The target is hydroxymyristoyl-ACP dehydratase from Pseudomonadota.

Target sequence: MDDASCGSFLIAADHPCLPGHFPGRPVVPGVVLLDEALALLFATRPGARLGSLRSVRFRLPVLPGQRVEVRQRSGEGAAVQLACRHDDETVLTASVILA

Starting nanobody, numbered sequentially along the chain: DVQLVESGGGLVQAGGSLRLSCAASGFTFSSSYMYWGRQAPGKGREWVSGINGDGSKTAYASSVKGRFTISRDNAKNTLYLQMNNLKPEDTALYYCVKADANLFPFGEGQETDIYWGQGTQVTVSS

Structure prediction before any mutation:
């Protein structure tokens, strides 16, 4: 099983897409993680277009300031398997269906 | 088939207003979490706002809070985004998003499929 790094990202505590009044410890919303991960994936695939996401699973929370590594693996047909990790633990997985 | 069709985009001067619509079909609209996202030229995707199935809970990115209002009409299977006090940095392709689970909090342990519409262009001139 071959997979490849798409790079990594970090969400700063002052990120404009984070909620502005989240008392206690802020957690990076799943939609923000997905947006950043997809940006890295599509940077490796010029001309590809997002169709849909399937089987999106949020495994562990990510806090602002934590670096997230994004990896891809080819699936069947137009599918790409996406995995996001922090400190070698999987935080998010998805099947990305290209258009 | 899930279908999401956005409309209401256009060219508007800074300080102006627009109302976006997203017509939904192919699923039970009233039980789905819905979101607006946007993508500016040369930039990544950015979530904007989200709303739960019955419309009782909403969330906004800090960049748009106080200026944008998300709403839904479940009888018409339509999602809306009212955008006021528009700024040039709001220029983007705006798309609606359907999910089976709440994506705004982390959503640990949840599994969902996610669908996007094709988007409607909003251009804010200075």
């Amino acid at each position: 099983m071959d997979d490849a790094s798409c790079g990594s990202f970090l969400i700063a505590a002052d990120h404009p897409c984070l909620p502005g009044h989240f008392p206690g410890r802020p957690v990076v919303p799943g939609v923000v993680l997905l947006d950043e991960a997809l940006a890295l994936l599509f940077a490796t695939r010029p001309g590809a277009r997002l169709g849909s996401l399937r089987s999106v699973r949020f495994r562990l929370p990510v806090l602002p300031g934590q670096r997230v590594e994004v990896r891809q693996r080819s699936g069947e047909g137009a599918a790409v398997q996406l995995a996001c990790r922090h400190d070698d633990e999987t935080v998010l997985t998805a099947s990305v269906i290209l258009a | 088939d899930v279908q999401l069709v956005e409309s209401g985009g256009g060219l508007v001067q800074a300080g102006g207003s627009l109302r976006l619509s997203c017509a939904a079909s192919g699923f039970t609209f009233s039980s789905s979490y819905m979101y607006w996202g946007r993508q500016a030229p040369g930039k990544g995707r950015e979530w904007v706002s989200g709303i739960n199935g019955d419309g009782s809970k909403t969330a906004y990115a800090s960049s748009v809070k106080g200026r944008f209002t998300i709403s839904r009409d479940n009888a018409k299977n339509t999602l809306y985004l009212q955008m006021n006090n528009l700024k040039p940095e709001d220029t983007a392709l705006y798309y609606c998003v359907k999910a089976d689970a709440n994506l705004f909090p982390f959503g640990e342990g949840q599994e969902t499929d996610i669908y996007w519409g094709q988007g409607t262009q909003v251009t804010v001139s200075s």

Every structure and every verdict on binding here comes from computation, not from experiment.

## Design 1: three CDR3 positions

Ala101Ile/Pro105Gly/Glu108Lys, all in the binder's CDR3 loop, came out ahead of the starting design in the prediction. Ala101 had made no lasting contact, whereas the larger isoleucine packed against the target's Phe58. Gly105 only grazed the target, as the proline had, and the charge reversal at 108 left a similarly faint touch near the target's Arg59. The added hydrophobic contact is a plausible contributor, but this design could not divide the credit. All three edits were carried forward.

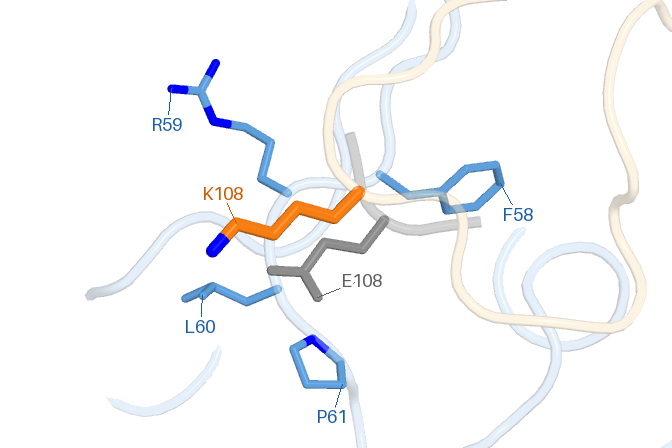
Glu108Lys beside the target's Phe58, Arg59, Leu60 and Pro61, with the old side chain in gray, the new one in orange and target residues in blue. Here and below, any dashes link polar atoms that lie close in one sampled model; the discussion ignores those that don't recur across predictions.

## Design 2: positions 103 and 112

Leu103Arg/Thr112Val was predicted to be strongly deleterious relative to the running best, and no reliable binding pose emerged. Leu103 had packed against the target's Val31 and Phe58 while its backbone hydrogen-bonded to Gly30 and Val31. Thr112 had paired its backbone with the target's Ser55 and Val56. Putting a charge into leucine's greasy site seems the likelier problem, though neither edit was tried alone.

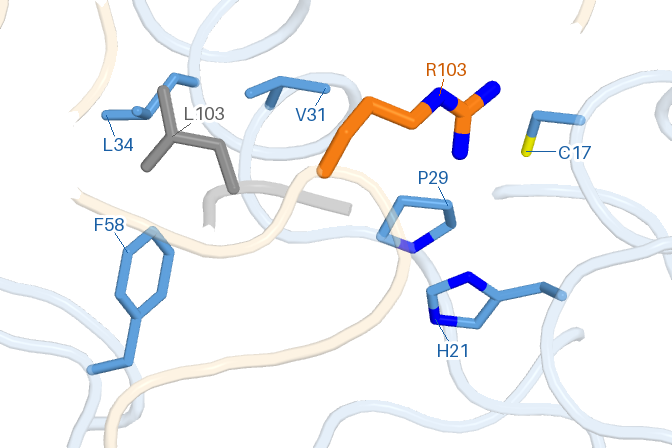
Leu103Arg among the target's Pro29, Val31, Leu34 and Phe58.

## Design 3: position 111

Glu111Trp was expected to hurt binding. The binder's glutamate had packed against the target's Ser55 and hydrogen-bonded to it. Tryptophan lay against the target's Arg57 instead, and neighboring Thr112 lost its backbone bond to Ser55. Ring packing apparently did not repay the lost polar contacts.

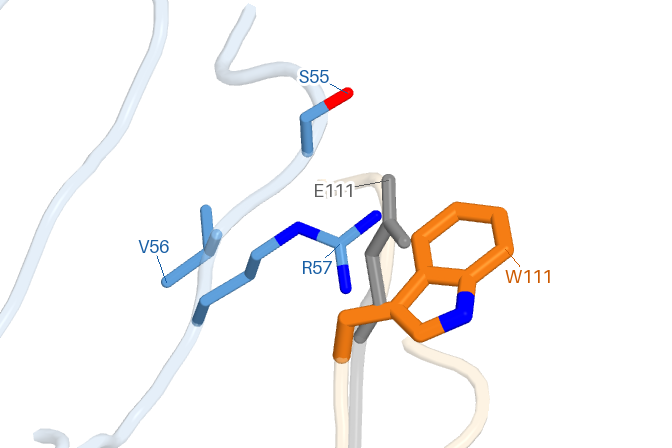
Glu111Trp next to the target's Ser55, Val56 and Arg57.

## Design 4: positions 104, 112 and 115

Phe104Leu/Thr112Tyr/Tyr115Leu fell far behind the running best in the prediction. Phe104 had rested on the target's Leu18 and Val31, Tyr115 on Ser52 and Arg54, and Thr112 had bonded through its backbone. The variant removed two packing rings and added a bulky one along the paired backbone. It could not be placed on the target with confidence, so the cause remained open.

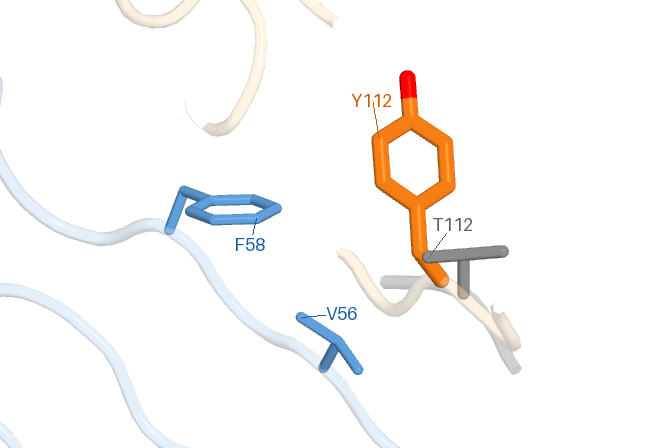
Thr112Tyr near the target's Val56 and Phe58.

## Design 5: positions 105 and 112

Gly105His/Thr112Ile was predicted to destabilize the complex. Locally, both edits added something: histidine reached the target's Phe22, and isoleucine kept the backbone bonds at 112 while packing on the target's Val56. However, the binder's Ile101 lost touch with the target's Phe58. The added bulk may have shifted the loop, though either edit could have been responsible.

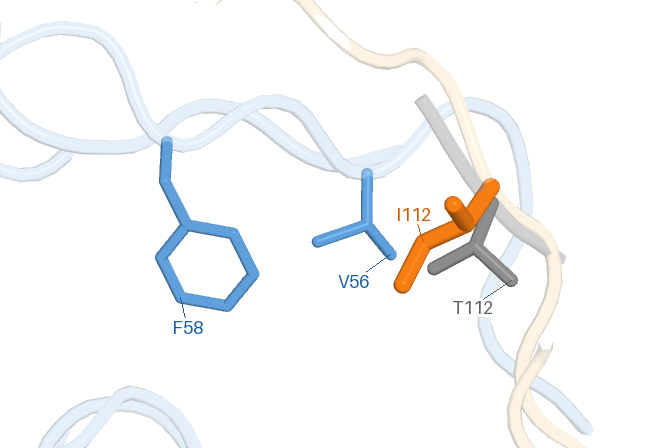
Thr112Ile beside the target's Val56 and Phe58.

## Design 6: positions 110, 112 and 114

Gln110Arg/Thr112Ala/Ile114Leu was predicted to be harmful. Arg110, like the glutamine before it, only skimmed the target. Ala112 kept the backbone bonds, and Leu114 still packed against the target's Leu53 and Val56. The binder's Glu111 lost its hydrogen bond to the target's Ser55, but otherwise the contacts offered little explanation.

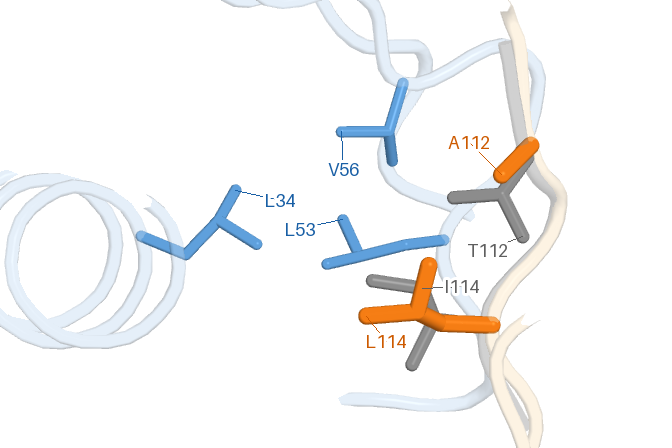
Ile114Leu and Thr112Ala with the target's Leu34, Leu53 and Val56.

## Design 7: position 104

Phe104Tyr was expected to hurt binding badly. The ring kept its contact with the target's Val31 but traded Leu18 for Phe22, while the binder's Phe106 picked up the target's Val27. Those shifts hardly account for so large a drop. One possibility is that the new hydroxyl gave up water in a nonpolar site without finding a hydrogen-bond partner.

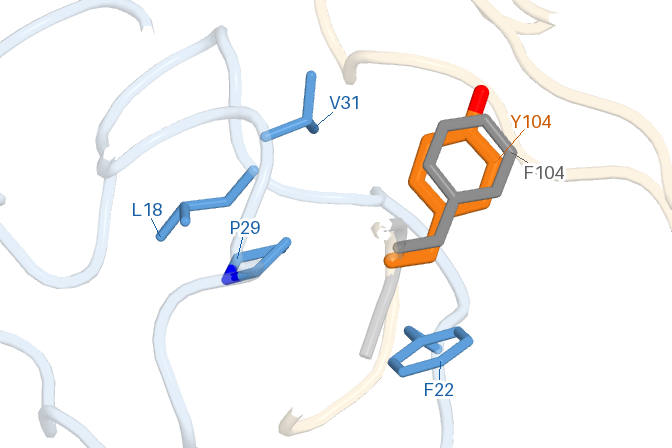
Phe104Tyr among the target's Leu18, Phe22, Pro29 and Val31.

## Design 8: position 114

Ile114Leu, now on its own, came out behind the running best in the prediction. Leucine kept the backbone bond and packing with the target's Leu53 but no longer reached Val56, and the binder's Tyr115 came off the target's Arg54. Isoleucine branches close to the backbone and favors extended chains, which may suit a segment running along a target strand. This edit may also have contributed to the outcome of design 6.

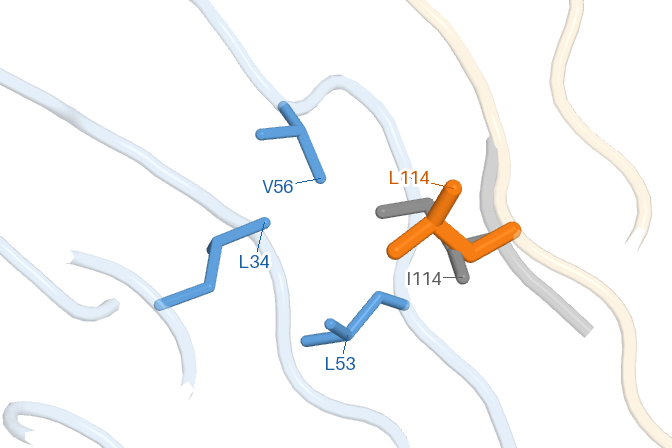
Ile114Leu facing the target's Leu34, Leu53 and Val56.

## Design 9: position 105

Gly105Pro, a return to the starting residue, was predicted to be severely deleterious and left no dependable pose. Glycine had only brushed the target's Phe22 and Gly30, so lost packing is an unlikely cause. Proline restricts the backbone and lacks an amide hydrogen, which may have kept the loop from seating. The starting design had accommodated it, so its cost probably depended on the edits at 101 and 108.

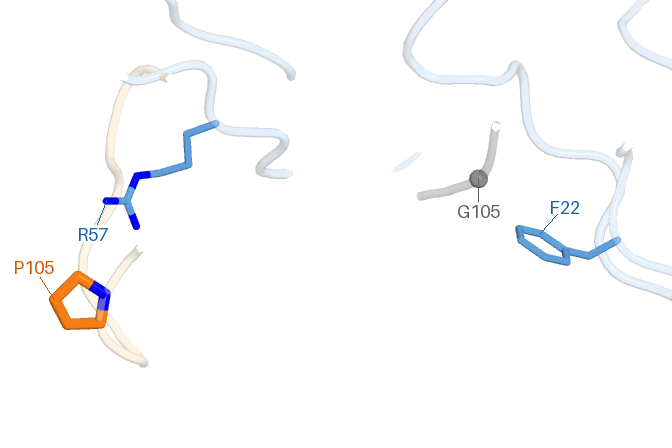
Gly105Pro, laid onto the earlier design's pose, with the target's Phe22 and Arg57.

## Design 10: positions 104 and 106

Phe104Met/Phe106Tyr was predicted to stabilize the complex. Flexible, nonpolar methionine settled against the target's Pro19 and Pro29, where phenylalanine had touched Leu18 and Val31. Tyr106 gave up the target's Phe58 but kept packing along Arg59, Leu60 and Pro61, and it added hydrogen bonds to the backbone of Arg59 and Leu60. Here, unlike at 104, a tyrosine found polar partners. Either edit or both could have supplied the gain, and the pair joined the running best.

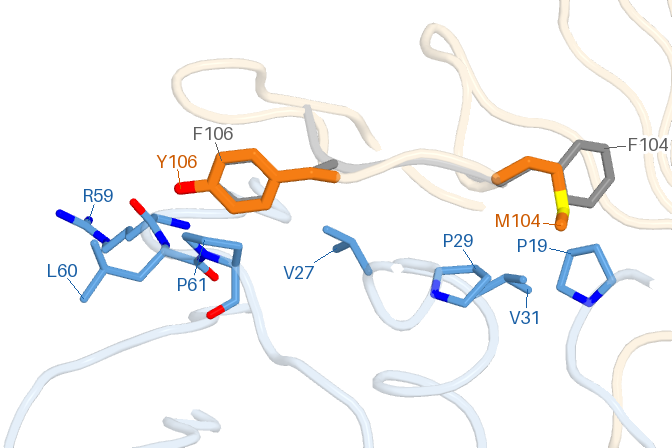
Phe104Met and Phe106Tyr with the target's Pro19, Pro29, Arg59, Leu60 and Pro61.

## Design 11: position 114

Ile114Phe was predicted to be very harmful. The ring touched more of the target, adding the helix residues Val31 and Leu34 to Leu53 and Val56. Yet the binder's Leu103 lost its backbone bond to the target's Val31. Phenylalanine may have overfilled the space between helix and strand, disturbing another part of the loop.

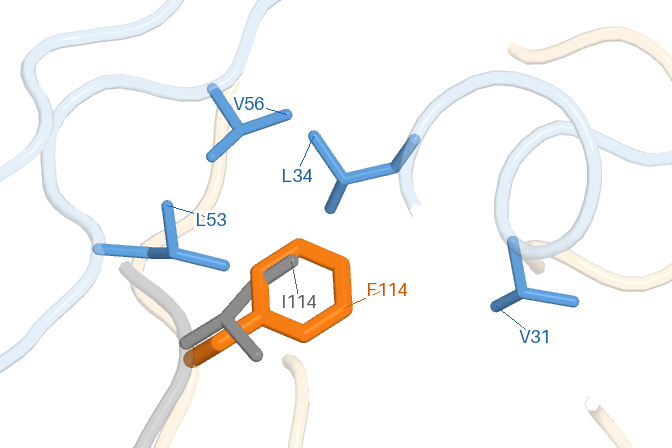
Ile114Phe among the target's Val31, Leu34, Leu53 and Val56.

## Design 12: position 33

Tyr33Phe, in the binder's CDR1, was predicted to be neutral. Neither ring made steady contact with the target, so removing the hydroxyl had little to disturb. The binder's Met104 slipped off the target's Pro29 without evident cost. The edit was not kept.

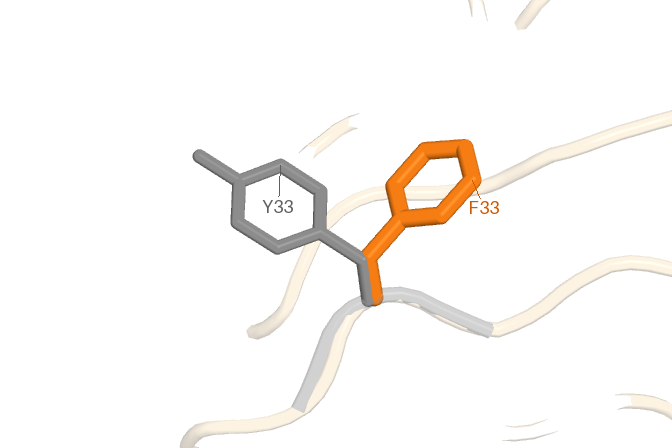
Tyr33Phe, with no target residue close enough to be drawn.

## Design 13: position 104

Met104Gln came out far behind the running best in the prediction. Glutamine, similar in length but polar, held on to the target's Pro29 and lost Pro19. Farther along the loop, Tyr106 lost its hydrogen bond to the target's Leu60, and Gly109 its backbone bond to Phe58. Together with the tyrosine result, this suggested that the site around 104 tolerates polar groups poorly.

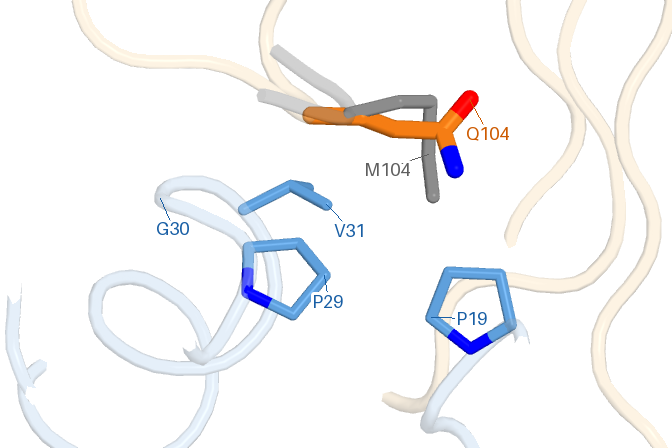
Met104Gln beside the target's Pro19, Pro29, Gly30 and Val31.

## Design 14: positions 105 and 115

Gly105Tyr/Tyr115Phe was predicted to be harmless, though no improvement. Tyr105 packed on the target's Phe22 in place of the backbone bond that glycine by then made to Gly30. Phe115 covered the target's Ser52 and Arg54 just as tyrosine had. Unless the edits offset each other, 105 had room for a large side chain and the hydroxyl at 115 was dispensable. Neither edit was carried forward.

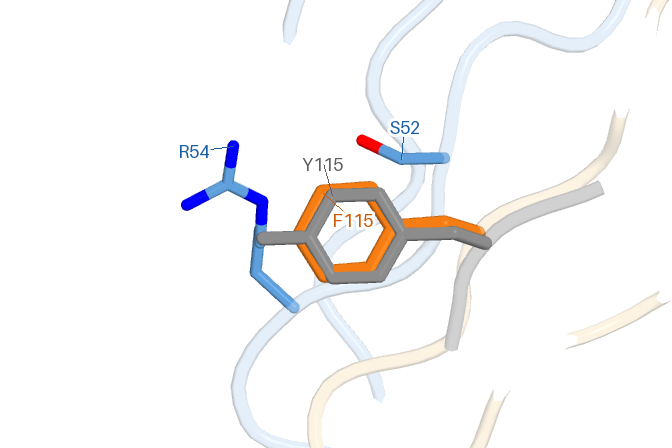
Tyr115Phe against the target's Ser52 and Arg54.

## Design 15: position 107

Gly107Asn was expected to help binding. Glycine had scarcely reached the target's Phe58, whereas asparagine packed against it and hydrogen-bonded to the backbone of the target's Gly30. The binder's Met104 also gained the target's Val31, and Lys108 gained Pro61. In exchange, Tyr106 let go of the target's Leu60 and Glu111 lost its bond to Ser55. A small amide bridging the target's helix and strand apparently outweighed those losses, and this became the running best.

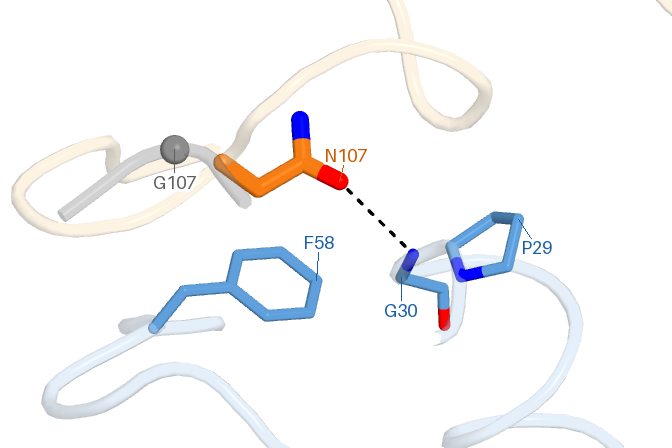
Gly107Asn with the target's Pro29, Gly30 and Phe58.

## Design 16: positions 103 and 108

Leu103Ile/Lys108Arg was predicted to destabilize the complex substantially. Isoleucine kept leucine's contacts, and arginine traded packing on the target's Pro61 for a hydrogen bond to the backbone of Arg59. The losses lay elsewhere: the binder's Met104 left Val31, Asn107 lost its bond to Gly30, and framework Trp116 left Leu38. One or both of these conservative swaps may have nudged the loop out of position.

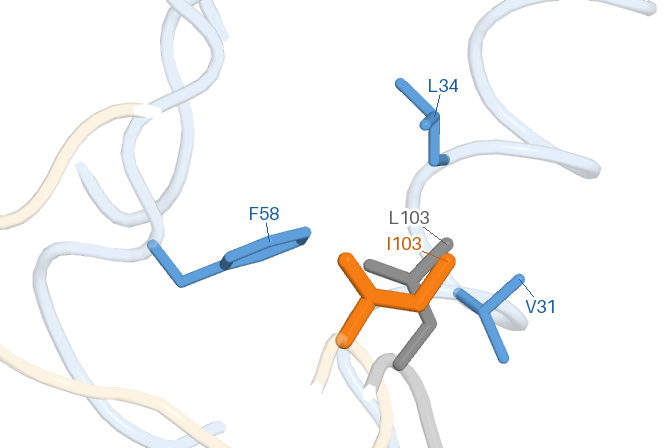
Leu103Ile among the target's Val31, Leu34 and Phe58.

## Design 17: positions 101 and 113

Ile101Val/Asp113Tyr landed far behind the running best in the prediction. The shorter valine no longer reached the target's Phe58. Tyr113 still packed on the target's Arg54, but gave up aspartate's hydrogen bond to the Ser55 backbone and its negative charge beside the arginine. The binder's Glu111 and Thr112 gained bonds to Ser55, while Asn107 lost its bond to Gly30, and Lys108 and Tyr115 lost packing. Both edits removed a contact, so neither could be singled out.

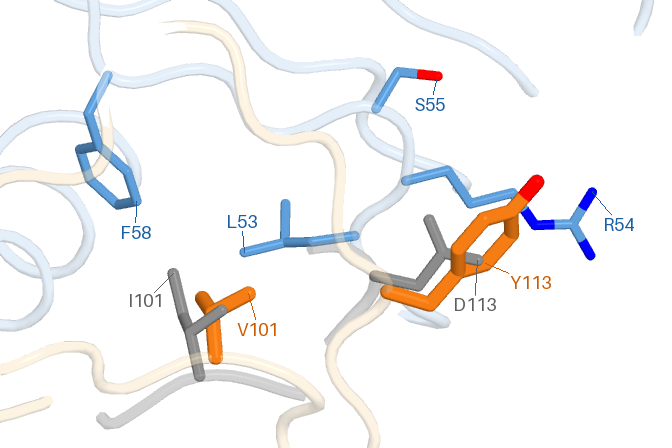
Asp113Tyr and Ile101Val with the target's Leu53, Arg54, Ser55 and Phe58.

## What this target wants

The best overall was design 15, carrying Ala101Ile/Phe104Met/Pro105Gly/Phe106Tyr/Gly107Asn/Glu108Lys. It came out far ahead of the start in the prediction, with a confidently modelled interface.

Final sequence: DVQLVESGGGLVQAGGSLRLSCAASGFTFSSSYMYWGRQAPGKGREWVSGINGDGSKTAYASSVKGRFTISRDNAKNTLYLQMNNLKPEDTALYYCVKADINLMGYNKGQETDIYWGQGTQVTVSS

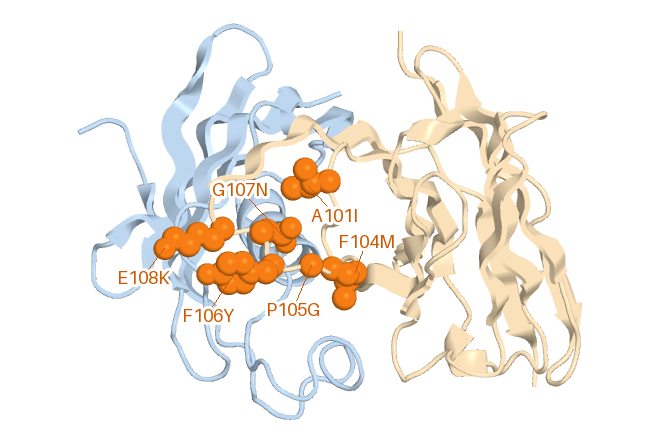
The final complex, with the target in pale blue, the binder in pale orange and the side chains that differ from the start as orange spheres.

The predictions favor a CDR3 whose residues 109 to 114 pair backbone to backbone with the target's edge from Leu53 to Phe58. Along that stretch they favor isoleucine at 114 over leucine or phenylalanine, and acidic residues at 111 and 113, beside the target's Arg57 and Arg54. Every design that replaced Thr112 fell behind, though each carried other edits. An aromatic ring at 115 covers the target's Ser52 and Arg54. In the framework, Trp47 packs on the target's Cys17 and Val31, and Trp116 on Leu38, Leu50 and Leu53, though neither was varied.

Around the target's Pro29, Val31 and Phe58, the predictions favor nonpolar side chains that fit closely: Ile101, Leu103 and Met104, with Tyr106 resting on the target's Val27 and Pro61. A polar group seems to pay where it has a partner, as Asn107 does in the target's Gly30 backbone. The predictions argue against polar side chains at 104, proline at 105 in the edited loop, and extra bulk at 111 or 114, even when it brings new contacts.